The target is an SCP domain-containing protein from Actinomycetes.

Target sequence: MENKVVSLVNVERARRGLGRLRIDERLRRSARGHSEDMAERDYFAHQGPRGLSPFERMLAAGVEEPAGENIACGQDTPAQVVHAWMQSVPHRRNILHKDFGTIGVGLYVHAGIPWWTQNFGY

Starting nanobody, numbered sequentially along the chain: EVQLVESGGGLVQPGRSLTLSCAASGFTVSSYPMGWYRQAPGKQRELVAAILRKGTYYADSVKGRFTISRDNAKNSIYLQMNSLRPEDTALYYCAAFKLTSGGLETYWGQGTQVTVSS

Modelled complex:
Amino acid sequence: MENKVVSLVNVERARRGLGRLRIDERLRRSARGHSEDMAERDYFAHQGPRGLSPFERMLAAGVEEPAGENIACGQDTPAQVVHAWMQSVPHRRNILHKDFGTIGVGLYVHAGIPWWTQNFGY
Amino acid sequence: EVQLVESGGGLVQPGRSLTLSCAASGFTVSSYPMGWYRQAPGKQRELVAAILRKGTYYADSVKGRFTISRDNAKNSIYLQMNSLRPEDTALYYCAAFKLTSGGLETYWGQGTQVTVSS
Repeated sequence: MENKVVSLVNVERARRGLGRLRIDERLRRSARGHSEDMAERDYFAHQGPRGLSPFERMLAAGVEEPAGENIACGQDTPAQVVHAWMQSVPHRRNILHKDFGTIGVGLYVHAGIPWWTQNFGY
Repeated sequence: EVQLVESGGGLVQPGRSLTLSCAASGFTVSSYPMGWYRQAPGKQRELVAAILRKGTYYADSVKGRFTISRDNAKNSIYLQMNSLRPEDTALYYCAAFKLTSGGLETYWGQGTQVTVSS
């Protein structure tokens, strides 16, 4: 499911003449950790109750050039979550950013509810 | 010894601009990710902007209004704050980040106060 999200993101970018985003496993690790933290601590935000920003989480995972983050909760499929992000201006701006080069997607399912994080790098 | 010294804070009217400076010593500013945090009374400290070797990162609340930059010759980073609002009132901290085998280490300045009020 995570890799399918990346594939769909790259379809959207290709339609607009943008370069492909390459999967970075450090970004995936950061994204999975945030999806799990949001589900386990019951919050929906880029900065959690422990005070870490997406930037700090990506740096801690070894990412050298953290760039952005999108989050979502409740979409059951990769197509649904990519569609939802593309309908939101701030999320779409990240997906279509010409200077981003890497991506990691993290899915965590808790009590039947999917939690999604996309992390982007330059 | 790593030191980060912020300056440029003050009292400004809404809609005005202010530039914060952070002078670094004990390391080269181009060698580490660096950024600006802010903390308003009763709030969590939040990352406002960061500068990397190639890119930048901004919190959504400041995109389009704030710009981070680096001057390697002065070993400093800056935060240009335009269109200031009362909700930008906070103590602003400079930070540098170093990833070690034991995790991410953050080095802090002492902070500079920005107050946006009529």

Every structure and effect described here comes from comparing computed predictions, not from measurement.

## Trial 1

How does R53K/K54G/Y57K change binding to the target?

Result: It sharply erodes predicted binding. In the starting design, our first baseline, CDR2 residues Arg53 and Lys54 hydrogen-bond through their backbones to target Glu65, while binder Tyr57 rests against target Phe55 and Ala67. The variant has no reliable placement. Lysine may suit that nonpolar patch poorly, but no single swap can be blamed.

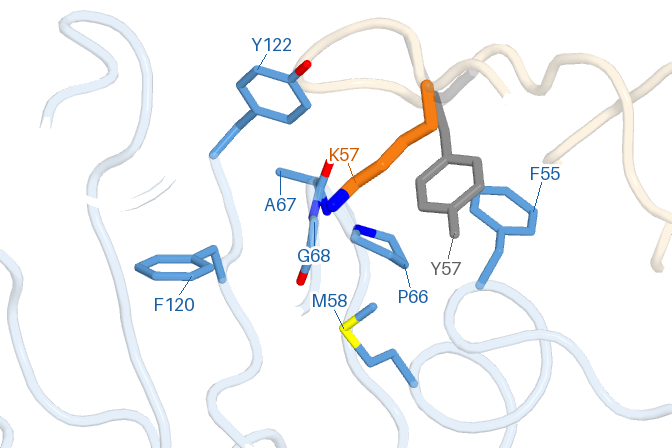
Y57K overlaid on the earlier pose near target Phe55 and Ala67, with the old side chain gray, the new one orange and target residues blue. Only one of the repeated predictions is pictured each time, with dashes for its possible hydrogen bonds; the text goes by what most predictions agree on, which may be fewer bonds.

## Trial 2

After L52R/K54T/L104H, does the nanobody bind more or less avidly?

Result: Far less avidly, the prediction suggests. Binder Leu52 ordinarily touches target Phe55, Glu65 and Pro66, and binder Leu104 meets target Glu56, Leu59 and Ala60. Both leucines turn polar while position 54 shortens, and no convincing complex emerges, perhaps for want of hydrophobic packing.

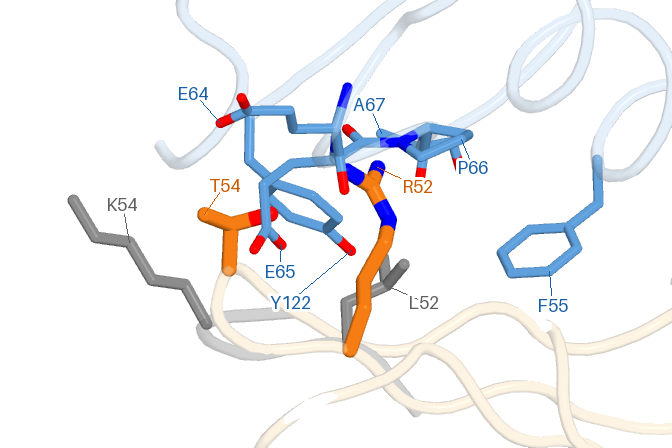
L52R/K54T overlaid on the earlier pose near target Phe55, Glu65 and Pro66.

## Trial 3

Would the P33A variant outcompete the baseline for the target?

Result: No, it is predicted to lose. Pro33 in CDR1 leans on target Leu59, and with alanine the binding arrangement becomes uncertain. The proline ring may supply packing, loop stiffness or both.

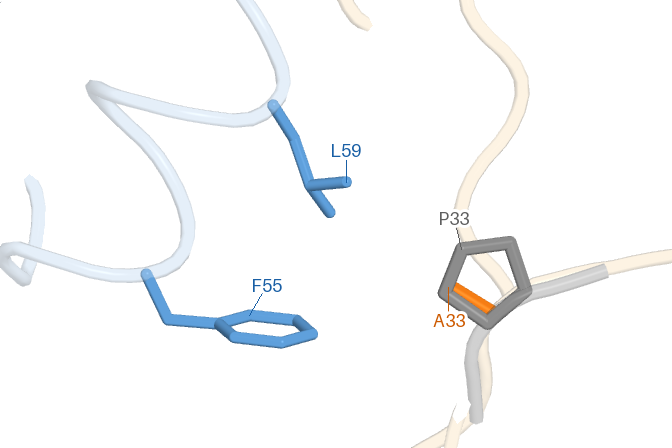
P33A beside target Phe55 and Leu59.

## Trial 4

Would L104D help or hurt the interaction?

Result: It is expected to hurt badly. Leu104 in CDR3 lies against target Glu56, Leu59 and Ala60, whereas the variant cannot be placed with confidence. Aspartate probably gives up nonpolar contact while bringing a negative charge near the target's glutamate.

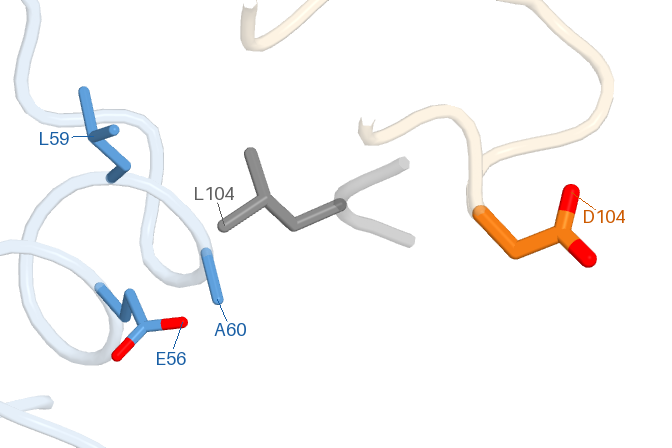
L104D overlaid on the earlier pose near target Glu56, Leu59 and Ala60.

## Trial 5

How should we rate K54R as a change to binding?

Result: Harmful, by prediction. Binder Arg54 keeps the backbone hydrogen bond to target Glu65 but loses lysine's packing there, and binder Leu104 slips off target Ala60. Keeping the charge does not guarantee keeping the fit.

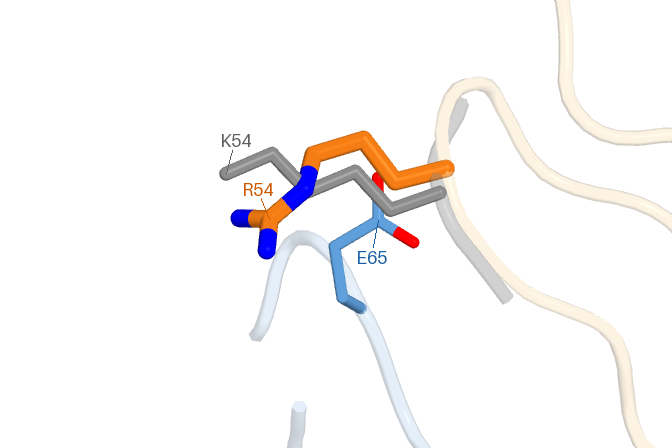
K54R beside target Glu65.

## Trial 6

Does Y57N/L99I/L104M help or hurt?

Result: It greatly hurts modelled binding. The binder loses its aromatic ring beside target Phe55 and Ala67, and both CDR3 leucines touching target Ala60 change shape. Losing the ring is the most drastic chemical change, but with combined swaps and no trustworthy pose, the cause stays open.

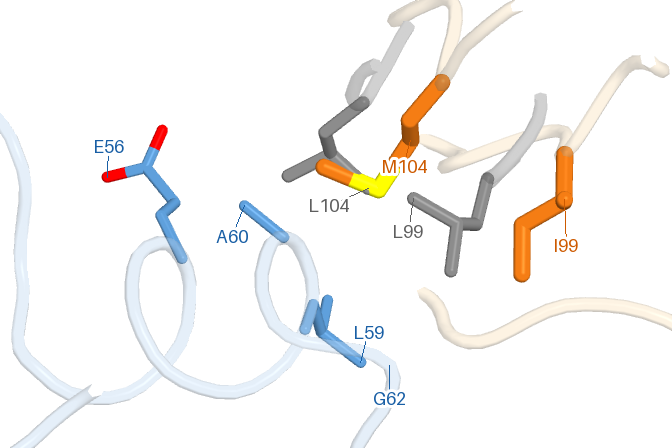
L99I/L104M overlaid on the earlier pose near target Leu59 and Ala60.

## Trial 7

What does L52V do to binding?

Result: It greatly boosts predicted binding and becomes the baseline. In CDR2, valine keeps leucine's contacts with target Phe55 and Glu65 but releases Pro66. Binder Arg53 gains a salt bridge to target Glu65, and binder Pro33 and Lys54 reach target Phe55 and Tyr122, respectively. Binder Gly55, Tyr57 and Leu99 give up some contact, yet the shorter side chain seems to let the loop settle better.

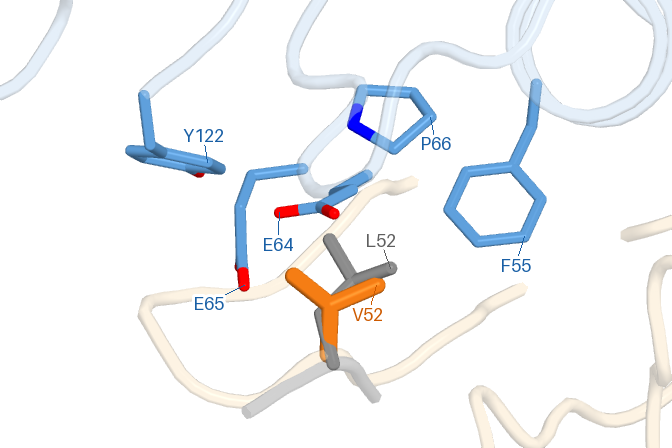
L52V among target Phe55, Glu65, Pro66 and Tyr122.

## Trial 8

With L104I, is the target held more or less avidly?

Result: Apparently neither; computed binding is about the same, so the baseline stays. Binder Ile104 keeps target Leu59 and trades Glu56 for Ala60. Binder Gln44 gains packing as Pro33 loses it. A similar hydrophobic side chain seems acceptable where aspartate is not.

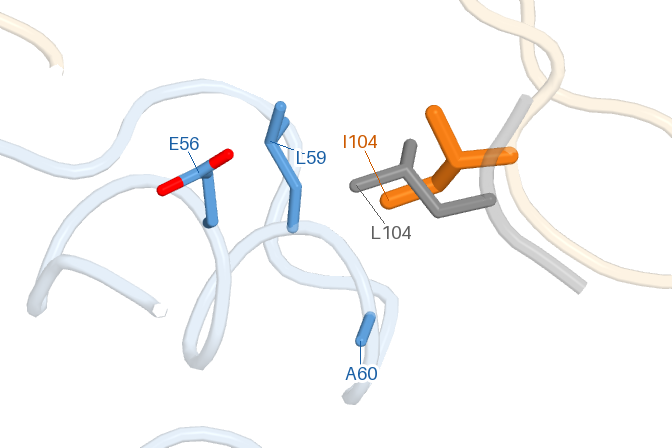
L104I beside target Glu56, Leu59 and Ala60.

## Trial 9

Would V52A beat the baseline in a contest for the target?

Result: Plausibly not; they are predicted to be evenly matched, and valine stays. Binder Ala52 still touches target Glu65 but no longer Phe55. Binder Lys54 loses its packing, while Gly55 regains a backbone hydrogen bond to target Glu65, which may compensate.

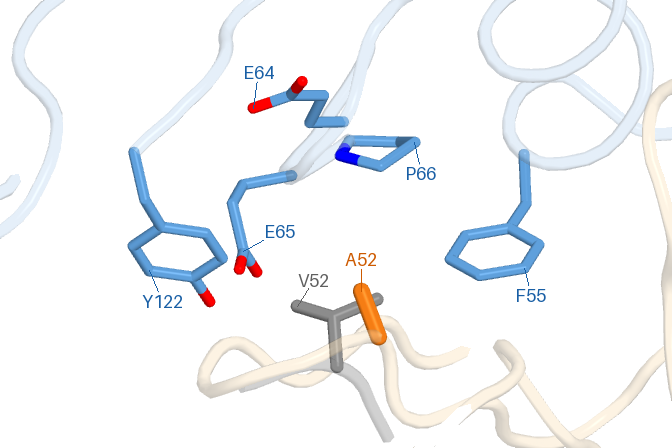
V52A near target Phe55, Glu65 and Tyr122.

## Trial 10

Would the interaction be helped or hurt by R53N?

Result: Hurt severely, according to the prediction. Binder Arg53 holds target Glu65 by a backbone hydrogen bond and a salt bridge. Short, neutral asparagine cannot form that bridge, which may be why no dependable pose appears.

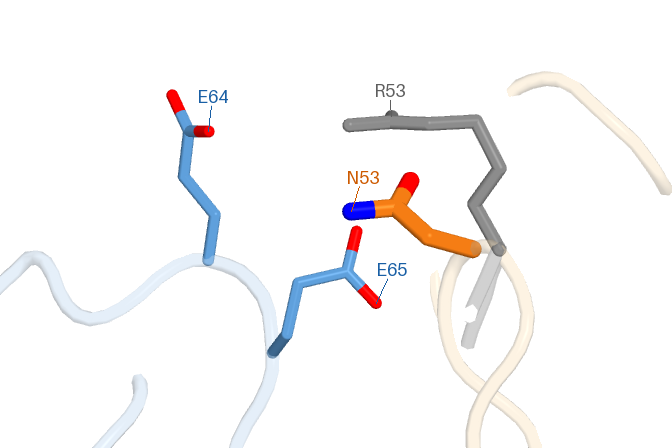
R53N overlaid on the earlier pose near target Glu64 and Glu65.

## Trial 11

How does V52N/Y57L/L104V rate as a modification?

Result: Very harmful to predicted binding. Binder Val52 and Tyr57 both touch target Phe55 in the baseline, and binder Leu104 covers target Leu59. Making the first polar and shrinking the others could weaken this hydrophobic seam, though the variant's placement is too uncertain to tell.

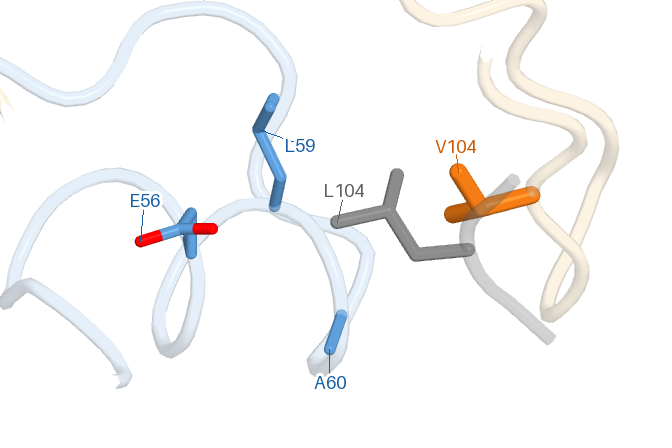
L104V overlaid on the earlier pose near target Glu56 and Leu59.

## Trial 12

Does L99R help or hurt?

Result: It helps predicted binding and joins the baseline. Leu99 in CDR3 only grazes the target, whereas arginine hydrogen-bonds to the backbone of target Leu59 and Val63 and lies against Gly62. A target helix ends here, probably leaving carbonyl oxygens open to a long donor. That apparently outweighs the contacts lost by binder Pro33 and Gln44.

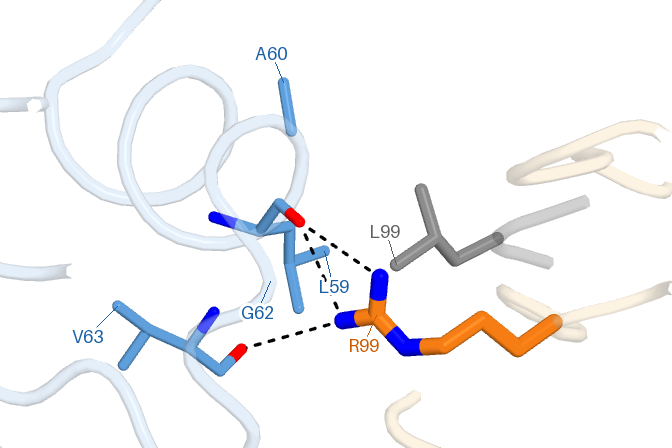
L99R near target Leu59, Gly62 and Val63.

## Trial 13

How does K54R change binding on the present baseline?

Result: It leaves modelled binding about as is and is not kept. Binder Arg54 preserves lysine's contacts with target Glu65 and Tyr122 and adds a salt bridge to Glu65. The contacts do not explain why no gain follows. This same swap is harmful in trial 5, so its surroundings evidently matter.

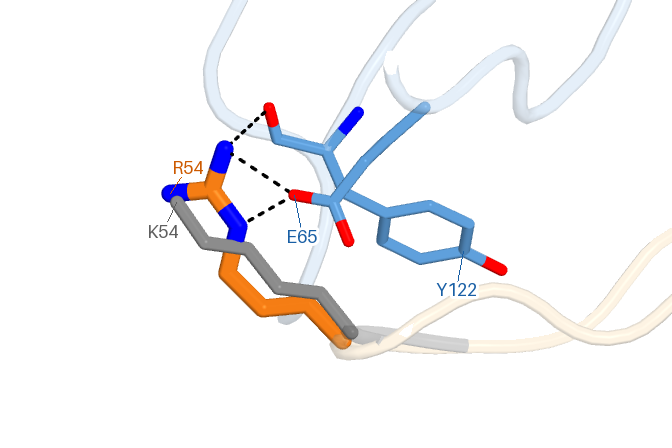
K54R beside target Glu65 and Tyr122.

## Trial 14

After V52L, does the binder hold on more or less avidly?

Result: Much less avidly, as modelled. Binder Leu52 touches target Pro66 again, but neither it nor binder Lys54 now packs against target Tyr122. Several contacts of the starting design return without rescuing it. Since valine and alanine both fare well, leucine is probably too bulky here.

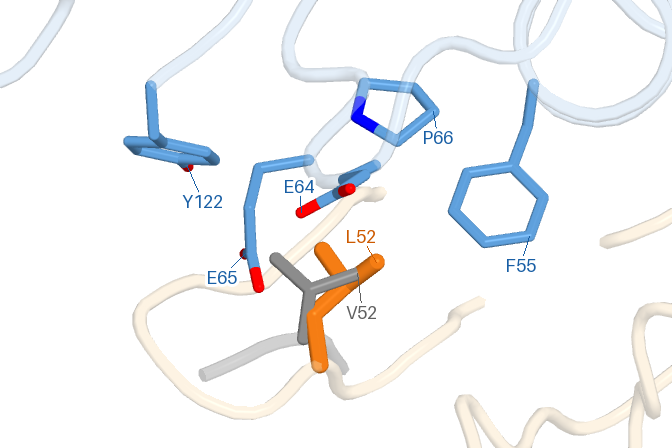
V52L among target Phe55, Pro66 and Tyr122.

## Trial 15

Would P33F/K54Y/F97L outcompete the baseline?

Result: No, it is expected to lose by a wide margin. Binder Phe33 reaches target Leu59 and framework Gln44 gains contacts, but binder Tyr54 lacks lysine's hold on target Tyr122. In CDR3, Phe97 sits against target Phe55 and Leu59, whereas Leu97 merely brushes the surface. Either loss could contribute.

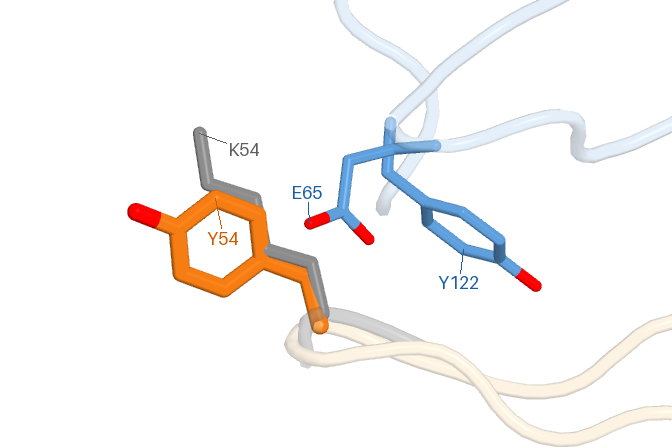
K54Y beside target Glu65 and Tyr122.

## Trial 16

Would K54E/Y57I/R99V help or hurt the interaction?

Result: It is predicted to hurt heavily. No credible complex appears, and each swap is suspect. Binder Glu54 would put like charge beside target Glu65, binder Ile57 has no ring for target Pro54 and Phe55, and binder Val99 cannot reproduce arginine's hydrogen bonds.

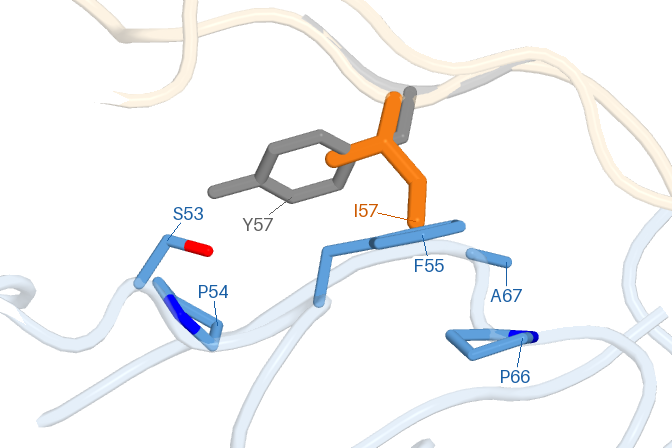
Y57I overlaid on the earlier pose near target Pro54 and Phe55.

## Trial 17

What rating does K54R/Y57F/F97H earn?

Result: Beneficial to computed binding, so all three swaps enter the baseline. Without tyrosine's hydroxyl, binder Phe57 keeps target Pro54 and Phe55 and also reaches Met58, Pro66, Ala67 and Gly68, suggesting a deeper nonpolar fit. Binder Arg54 adds a salt bridge to target Glu65 and a hydrogen bond to the backbone of target Tyr122.

Meanwhile, binder His97 keeps target Leu59 but not Phe55, and framework Tyr37 loses its hydrogen bond to target Glu56. K54R alone is neutral in trial 13, so the gain presumably needs at least one of its companions.

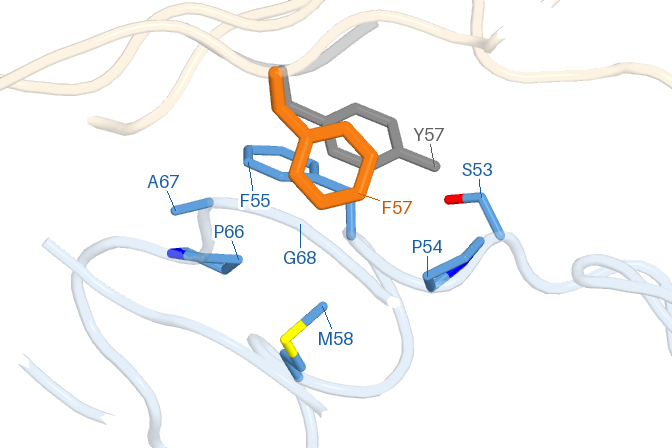
Y57F among target Pro54, Phe55, Met58, Pro66, Ala67 and Gly68.

## Trial 18

Does V52G/F57Y/T100I help or hurt?

Result: It hurts predicted binding. Binder Gly52 loses valine's packing and only skims target Glu65, binder Tyr57 misses target Met58 and Pro66, and binder Arg54 loses its salt bridge. Binder position 100 makes no lasting contact either way, so the CDR2 swaps are the likelier causes.

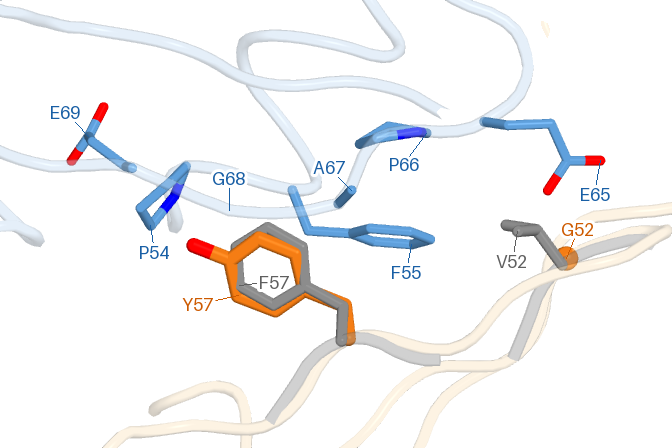
V52G/F57Y near target Phe55, Glu65 and Pro66.

## Trial 19

What does R54Q/T56I/F57H do to binding?

Result: It strongly erodes modelled binding. Binder Gln54 replaces the salt bridge to target Glu65 with a hydrogen bond, while binder Ile56 keeps the backbone bond to target Tyr122. Binder His57 exchanges phenylalanine's broad packing for a hydrogen bond to the backbone of target Ala67, plausibly a poor trade, though it is not tested alone.

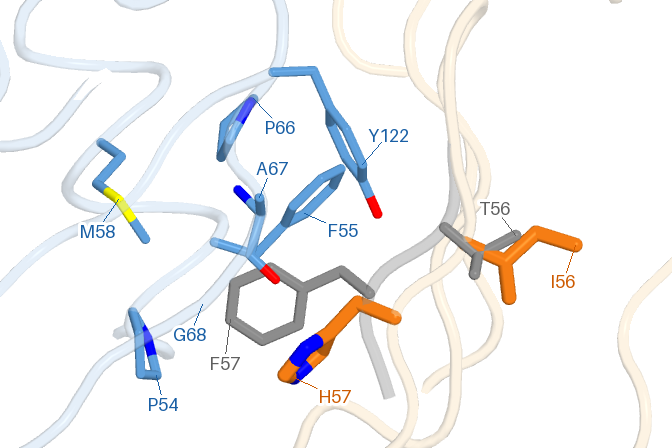
T56I/F57H near target Phe55, Ala67 and Tyr122.

## What the target wants

The best design is the baseline from trial 17, which carries L52V/K54R/Y57F/F97H/L99R and is predicted to bind far better than the start.

Final sequence: EVQLVESGGGLVQPGRSLTLSCAASGFTVSSYPMGWYRQAPGKQRELVAAIVRRGTFYADSVKGRFTISRDNAKNSIYLQMNSLRPEDTALYYCAAHKRTSGGLETYWGQGTQVTVSS

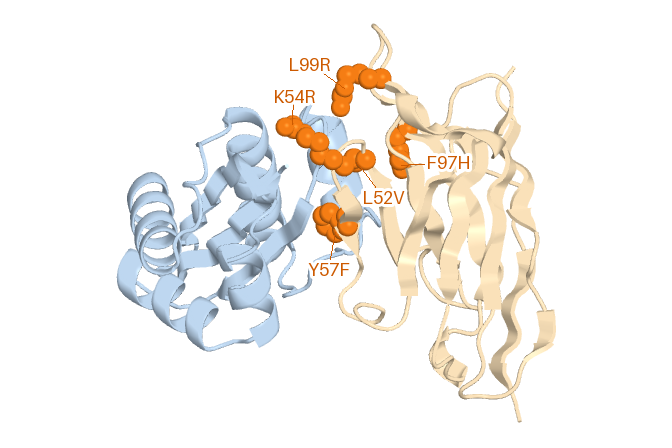
The final complex, with the target pale blue, the binder pale orange and side chains that differ from the start as orange spheres.

The predictions favor a CDR2 that fits closely against target Phe55, Glu65 and Tyr122. On the binder, that means a small nonpolar residue at 52, valine or alanine, and arginine at 53 to pair with target Glu65. Once valine is in place, either lysine or arginine serves at 54. Phenylalanine at 57 covers the patch around target Phe55, Met58 and Pro66, although its support comes only from combined swaps.

In CDR3, they favor arginine at 99 to reach the backbone at the end of the target helix, and leucine or isoleucine at 104 against target Leu59. Binder Pro33 and a ring at 97 share that surface, while framework Tyr37, Gln44, Arg45 and Leu47 extend the interface but remain untested.

The clearest things to avoid in the binder are leucine at 52, asparagine at 53, aspartate at 104 and alanine at 33, each of which weakens predicted binding on its own. Every variant with neither phenylalanine nor tyrosine at 57 also fares far worse, though always alongside other swaps.